The target is subunit IIB of a mannose/fructose/N-acetylgalactosamine transporter from the phosphotransferase system (PTS) of Rubrobacter, or possibly one domain of that subunit. Its binding site is a largely hydrophobic helical surface bordered by charged residues.

Target sequence: MPVRHVRIDERLIHGQVTVRWTREVGADLILVANDEVAADEMQKMLLPLSAPSGVKTEIVTVEEAAESLKSGEASRRRTFLIVKRPADVIRLLDSGVQIEEINVGNMSHREGSKQVKRSVSVTPEDVEAFRELDRRGVRMTARMMPEEGFKSFMEYLPGVAG

Starting minibinder, 89 residues: GEEEEEEFLNDEFAERVARKMEDKLDEYVEKKLEKSGNEFNVERVKKLIRELVKEVKEELKRDPNLFLQLVAEAVDEVKVAMEEVEEEQ

Folding the sequences together gives this model.
């Protein structure tokens, strides 16, 4: 079963944004793929508290997410996949996970980043990763909320218009 | 209107999360310090948890987007407190 929605969100699971997307895509599993959070017992225990009730939520490493999406529980569920960075999507693709579309939702400011859209700041490494995803044919939207119309994320990246 | 509805949802979210966070952290600390057998140390860390969760609740009411950051900060403080009570033994 292909993944229903893949979202880049630095905040992972938060508030009504997560609830509305979960409902919009009809997910029965929220899968958070993040090595740092998955390795921290307390953060792993607490982060799901912000998820919608009635939907299973799992926090795993990127490698564990890849295995689950290919042949595990996530392959049998209507999965909403959340990652923090575009490089994580590349890791999933390299592991054999099929991803045709991602939504760039939130990327917080960090040292060396440049804001390219409201709530989206990217480092040079992020730009390289987005360009690689584009070369691989991954479609990229830029929607905070499901009610927003289609907007191509590549329109916001430096040098893309050229 | 919509602003008032968002404020109500933020408060409800913050109250629910704070209650559950406290419960989960209490259980975690009880389990991890069980080997020491020192109920006094467990209660000291639980007192800190109540203070941290109160602050998390108030910050979440103002901005629910801070949850991941606030969790990471609270987790770090609980870890330090657990290390301190174990070193005192």
């Amino acid at each position: 079963m292909p993944v229903r929605h893949v979202r880049i969100d630095e905040r992972l699971i938060h508030g009504q944004v997560t609830v509305r997307w979960t409902r919009e895509v009809g997910a029965d599993l929220i899968l958070v793929a993040n090595d740092e959070v998955a390795a921290d017992e307390m953060q792993k225990m607490l982060l799901p508290l912000s998820a919608p009730s009635g939907v299973k939520t799992e926090i795993v490493t990127v490698e564990e997410a890849a295995e689950s999406l290919k042949s595990g529980e996530a392959s049998r569920r209507r999965t909403f996949l959340i990652v923090k960075r575009p490089a994580d999507v590349i890791r999933l693709l390299d592991s054999g996970v099929q991803i045709e579309e991602i939504n760039v939702g939130n990327m917080s400011h960090r040292e060396g980043s440049k804001q390219v859209k409201r709530s989206v700041s990217v480092t040079p490494e992020d730009v390289e990763a987005f360009r690689e995803l584009d070369r691989r044919g991954v479609r990229m939207t830029a929607r905070m909320m499901p009610e927003e119309g289609f907007k191509s994320f590549m329109e916001y990246l430096p040098g893309v218009a050229g | 209107g919509e602003e008032e509805e968002e404020e109500f949802l933020n408060d409800e979210f913050a109250e629910r999360v704070a209650r559950k966070m406290e419960d989960k952290l209490d259980e975690y600390v009880e389990k991890k310090l069980e080997k020491s057998g020192n109920e006094f140390n467990v209660e000291r860390v639980k007192k800190l948890i109540r203070e941290l969760v109160k602050e998390v609740k108030e910050e979440l009411k103002r901005d629910p987007n801070l949850f991941l950051q606030l969790v990471a900060e609270a987790v770090d403080e609980v870890k330090v407190a657990m290390e301190e009570v174990e070193e005192e033994q």

All structures and effects on binding described here are computed, not measured.

In the starting design, binder helices 1 and 3 cover target Met42, Met45, Leu46, Leu47 and Leu49. At the edge of this patch, binder Lys32 and Lys79 form salt bridges with target Glu41 and Asp40, respectively. Each trial is compared with the template, meaning the best design so far, which at first is the starting design.

Trial 1 introduces F67H/K79R, and computed binding goes down sharply. In the template, binder Phe67 on helix 3 rests against target Leu46, Leu47 and Ser50, while binder Lys79 pairs with target Asp40 and touches Met42. The variant cannot be placed reliably on the target, so its contacts are unknown. Histidine is smaller and more polar than phenylalanine and may suit the leucines poorly, although the two substitutions are not tested separately.

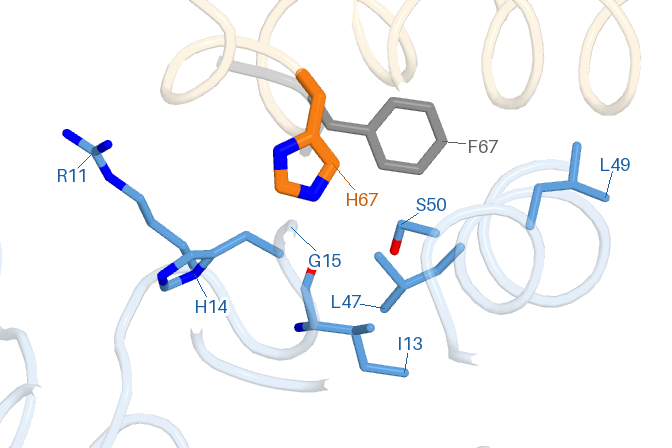
F67H is overlaid on the template's pose near target Leu47, Leu49 and Ser50, with the old side chain in gray, the new one in orange and target residues in blue. Only one of the repeated predictions is pictured each time, with dashes for its possible hydrogen bonds; the text counts only contacts that most of the models share.

In trial 2, E5I/F67H ranks far lower than the template. Binder Glu5 on helix 1 has no steady target contact to lose, and again no dependable binding arrangement emerges. Since both variants so far share F67H, the likeliest explanation is the loss of phenylalanine's hydrophobic packing.

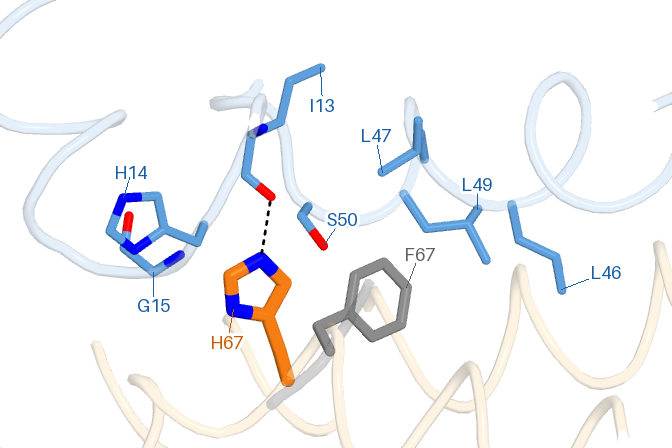
F67H is shown with target residues including Leu46, Leu47, Leu49 and Ser50.

Trial 3, K24N/A72E, gives a large predicted loss. Binder Lys24 on helix 1 lies across target Met45, Leu46 and Leu49, whereas binder Ala72 on helix 3 only grazes target Gln43. The variant's placement is uncertain. Lysine has a long hydrocarbon stem that can cover nonpolar residues, and the short, polar asparagine probably cannot replace it, though the new charge at position 72 may also contribute.

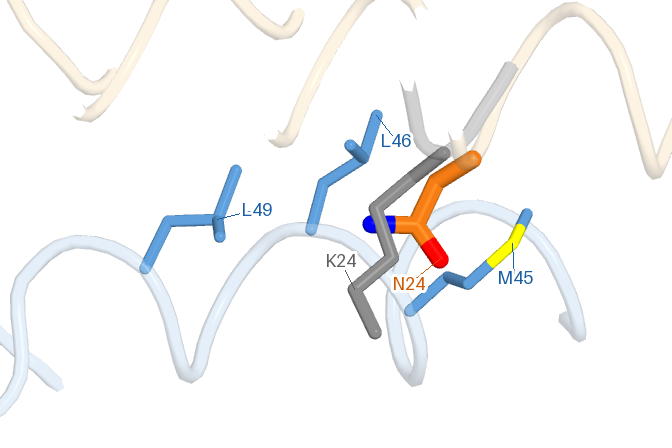
K24N is shown beside target Met45, Leu46 and Leu49.

With L9Y/K24N, the trial 4 variant is expected to be a much weaker binder. Binder Leu9 on helix 1 makes no consistent contact with the target, and the new contacts cannot be assigned. A second large loss involving K24N supports the inference that the packing of binder Lys24 matters.

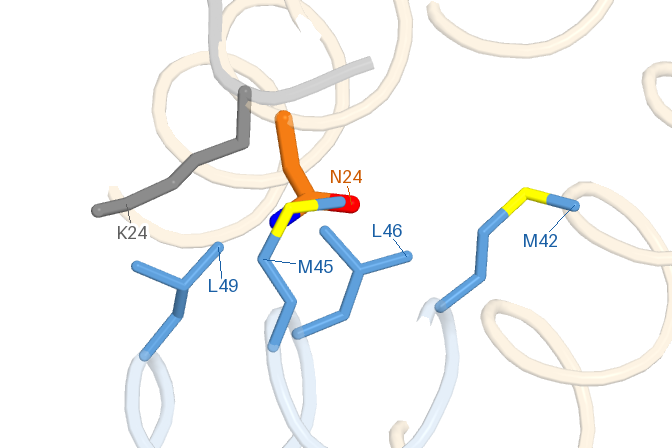
K24N is superimposed on the template's pose, with target Met42, Met45, Leu46 and Leu49.

Trial 5 tests K20Q/A72Q, which is predicted to boost binding. On helix 1, binder Gln20 keeps the contact that lysine makes with target Leu49. Binder Gln72 reaches farther than alanine, lying against target Gln43 and forming a hydrogen bond with it. Amides can both donate and accept hydrogen bonds, so this pairing is a plausible source of the gain, although removing the charge at position 20 could help too. Both substitutions enter the template.

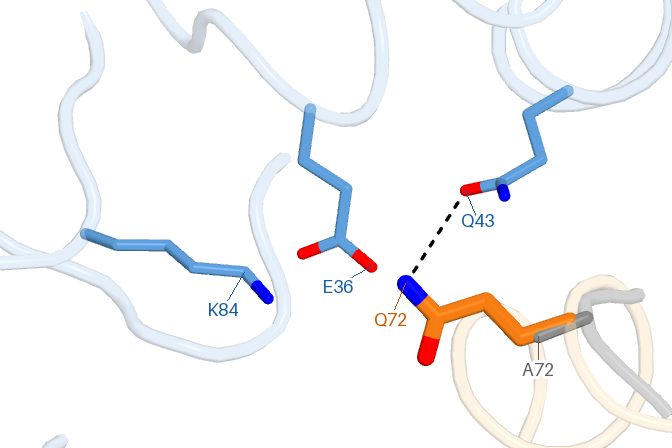
A72Q is shown with target Glu36, Gln43 and Lys84.

Computed binding falls steeply in trial 6, with F67K/V71T. Binder Phe67 and Val71 sit one turn apart on helix 3, the first against target Leu46, Leu47 and Ser50, the second against target Gln43 and Leu46. No trustworthy model of the new complex results. Placing a charge and a hydroxyl group against these leucines would probably cost both groups their contact with water while offering little in return.

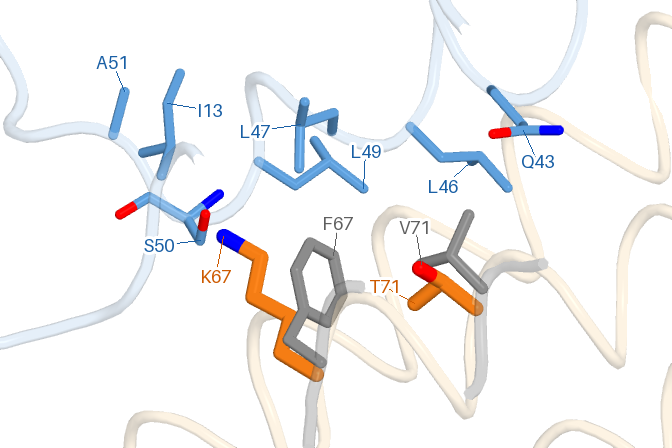
F67K/V71T is laid over the template's pose near target Gln43, Leu46, Leu47 and Ser50.

Trial 7 combines L25D/F67L/V78F and ranks far lower. In the template, binder Leu25 on helix 1 touches target Met42 and Leu46, binder Val78 on helix 3 meets the same methionine, and binder Phe67 covers its leucine patch. The variant has no well-defined position on the target. A carboxylate among nonpolar groups, the missing aromatic ring and crowding near target Met42 are all possible causes, and they cannot be separated.

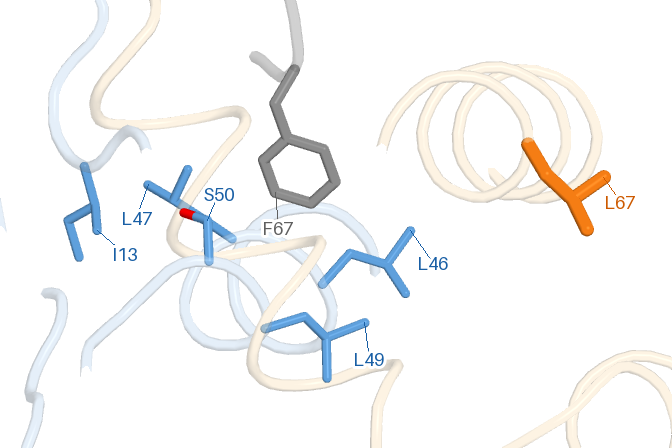
F67L is overlaid on the template's pose, with target Ile13, Leu46, Leu47, Leu49 and Ser50.

K24I/V71Y, in trial 8, is predicted to diminish binding greatly. Binder Lys24 and Val71 both touch target Leu46 in the template, but the contacts of their replacements are unresolved. Isoleucine is hydrophobic yet lacks the reach of lysine, and tyrosine may be too bulky for the space that valine fills. Shape therefore seems to matter here as well as hydrophobicity.

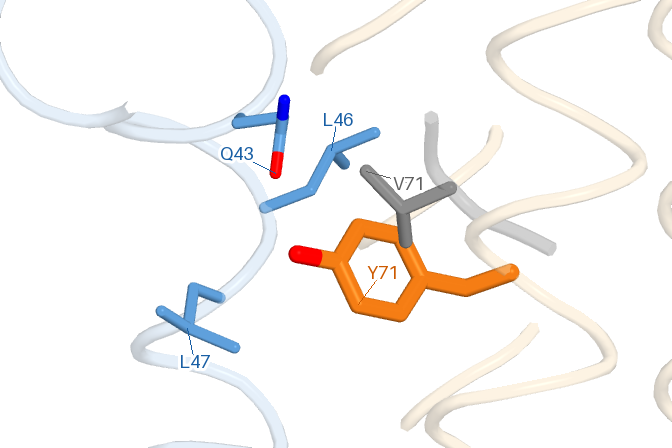
V71Y is shown next to target Gln43, Leu46 and Leu47.

Trial 9 makes L25S/V75E, and the result is a large predicted loss. Binder Leu25 and Val75 approach target Met42 from helices 1 and 3, also touching target Leu46 and Gln43, respectively. The variant yields no reliable binding geometry. Serine would remove much of the nonpolar cover, and glutamate would bring a negative charge close to both the methionine and target Asp40.

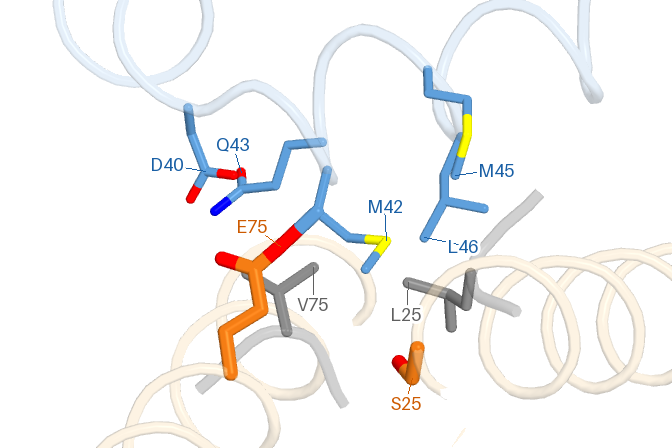
L25S/V75E is shown with target Asp40, Met42, Gln43, Met45 and Leu46.

In trial 10, L68Y/K79R ranks higher than the template. Binder Leu68 on helix 3 touches target Arg11 and Leu12; the tyrosine instead lies against Arg11 and Leu47 and forms a hydrogen bond with target Lys84. Binder Arg79 preserves the salt bridge to target Asp40 and the contact with Met42. Elsewhere, binder Leu25 gains contact with target Met45, and binder Tyr28 loses its hydrogen bond to target Glu41. Binder Asn65 trades packing against target Arg11 and a hydrogen bond to target His14 for a backbone hydrogen bond to Arg11.

Tyrosine may suit this border of the patch because it offers both a ring and a polar tip, but the gain belongs to the pair, and both are carried forward. That K79R is tolerated here further implicates F67H in trial 1.

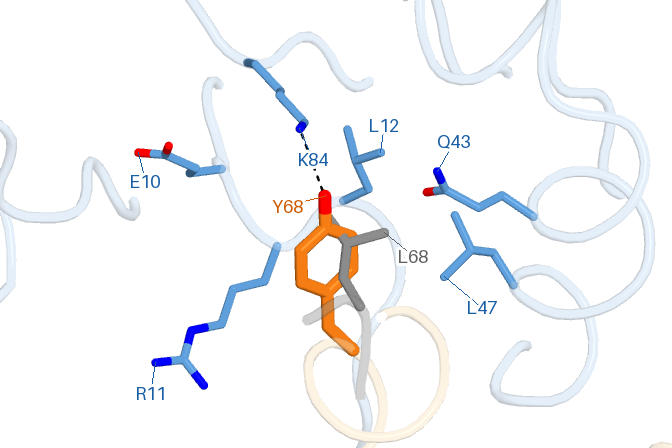
L68Y is shown among target residues including Arg11, Leu12, Leu47 and Lys84.

Trial 11 introduces K31R/N65D/Q69E, and computed binding goes up. Neither binder Lys31 on helix 1 nor Gln69 on helix 3 holds a steady target contact. After substitution, Arg31 forms a salt bridge with target Glu41, and Glu69 forms one with target Arg11. Binder Asp65 retains the backbone hydrogen bond to Arg11. Better charge matching at both ends of the patch probably explains the gain, and all three substitutions join the template.

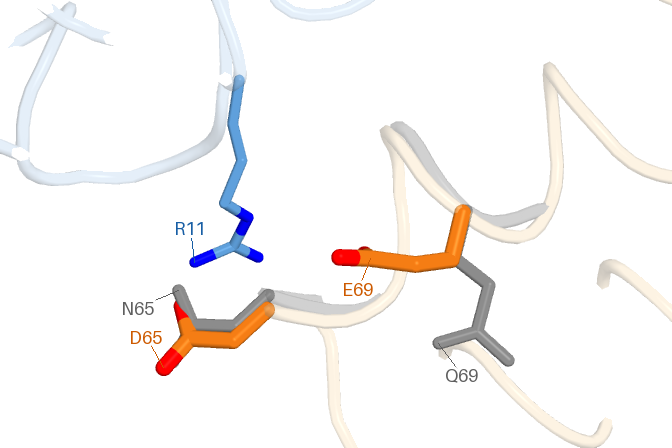
N65D/Q69E is shown with target Arg11.

The trial 12 variant, Q20H/Y68D, is expected to be a far weaker binder. Binder His20 still touches target Leu49. Binder Asp68 stays against target Arg11 and forms a salt bridge with it, but lacks the tyrosine's contacts with target Leu47 and Lys84. Binder Asp65 also gains a salt bridge to Arg11, while Glu69 loses its own and binder Val71 loses contact with target Leu47. The rearranged charge pairs apparently cannot make up for the lost packing and hydrogen bond, although Q20H may share responsibility.

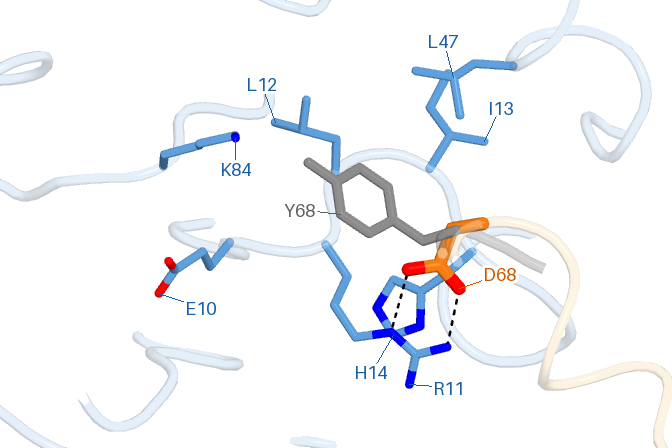
Y68D is shown with target residues including Glu10, Arg11, Leu47 and Lys84.

E6G/V80A leaves computed binding about the same in trial 13. Binder positions 6, on helix 1, and 80, on helix 3, have no persistent target contact before or after substitution, which fits the neutral result. The template is kept as it is.

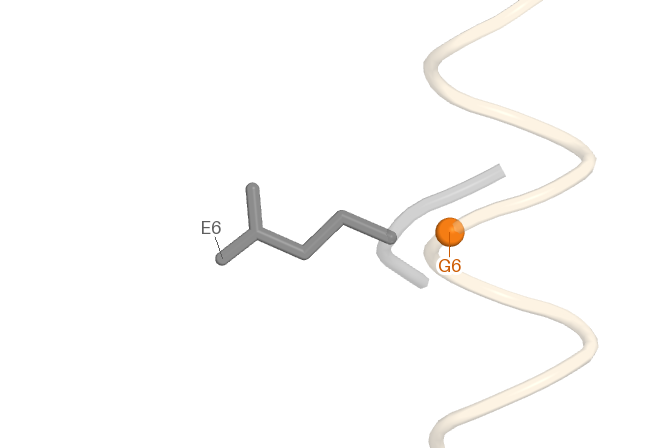
E6G is shown with no target residue close enough to be drawn.

Trial 14, Q20Y/L25E, ranks far lower. In the template, binder Gln20 touches target Leu49, and binder Leu25 sits among target Met42, Met45 and Leu46. Where the variant would sit is unclear. Aspartate, serine and glutamate at position 25 all accompany large predicted losses, suggesting a need for a hydrophobic side chain, though each comes with other substitutions.

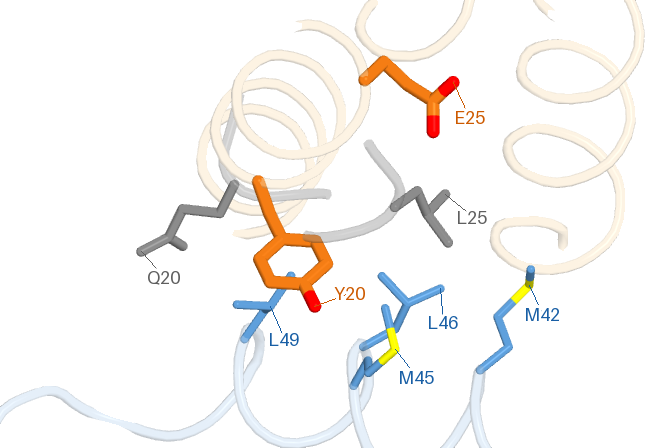
Q20Y/L25E is shown beside target Met42, Met45, Leu46 and Leu49.

In trial 15, D65E/V78P is predicted to diminish binding severely. Binder Asp65 provides a backbone hydrogen bond to target Arg11, and binder Val78 leans on target Met42; neither replacement can be placed with confidence. Proline lacks the backbone NH that helical hydrogen bonding needs and may distort helix 3, but an effect of the longer acid at position 65 cannot be excluded.

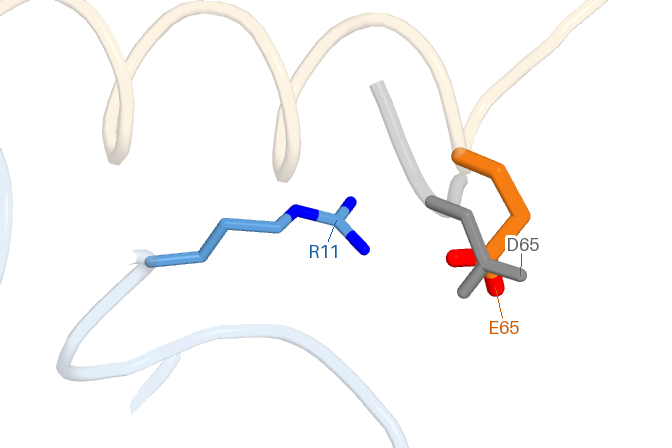
D65E is superimposed on the template's pose beside target Arg11.

The best design overall is the trial 11 variant, which carries K20Q/K31R/N65D/L68Y/Q69E/A72Q/K79R. It ranks far higher than the starting design, and its interface is predicted with confidence.

Final sequence: GEEEEEEFLNDEFAERVARQMEDKLDEYVERKLEKSGNEFNVERVKKLIRELVKEVKEELKRDPDLFYELVQEAVDEVRVAMEEVEEEQ

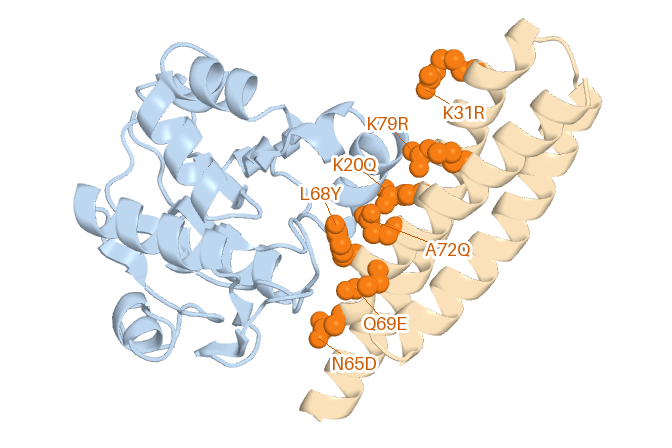
The final complex is shown with the target in pale blue, the binder in pale orange and the side chains that differ from the start as orange spheres.

For this target, the predictions favor a closely fitted hydrophobic center over the helix running from Met42 to Ser50. The binder supplies it through aromatic Phe67, aliphatic Leu25, compact valines at 71, 75 and 78, and the long stem of Lys24. Binder Phe13, Met21 and Tyr28 also lie on this surface but are not varied.

Around that center, the predictions favor complementary polar groups: binder Tyr68 reaching target Lys84 while covering Leu47, binder Gln72 pairing with target Gln43, positive side chains at 31, 32 and 79 facing target Glu41 and Asp40, and acidic ones at 65 and 69 near target Arg11. They disfavor polar or charged replacements for the central hydrophobic residues, shorter side chains at 24, a bulky ring at 71, aspartate at 68 and proline at 78. Because every trial changes several residues, these preferences remain inferences, best supported where different combinations agree, as at binder positions 24, 25 and 67.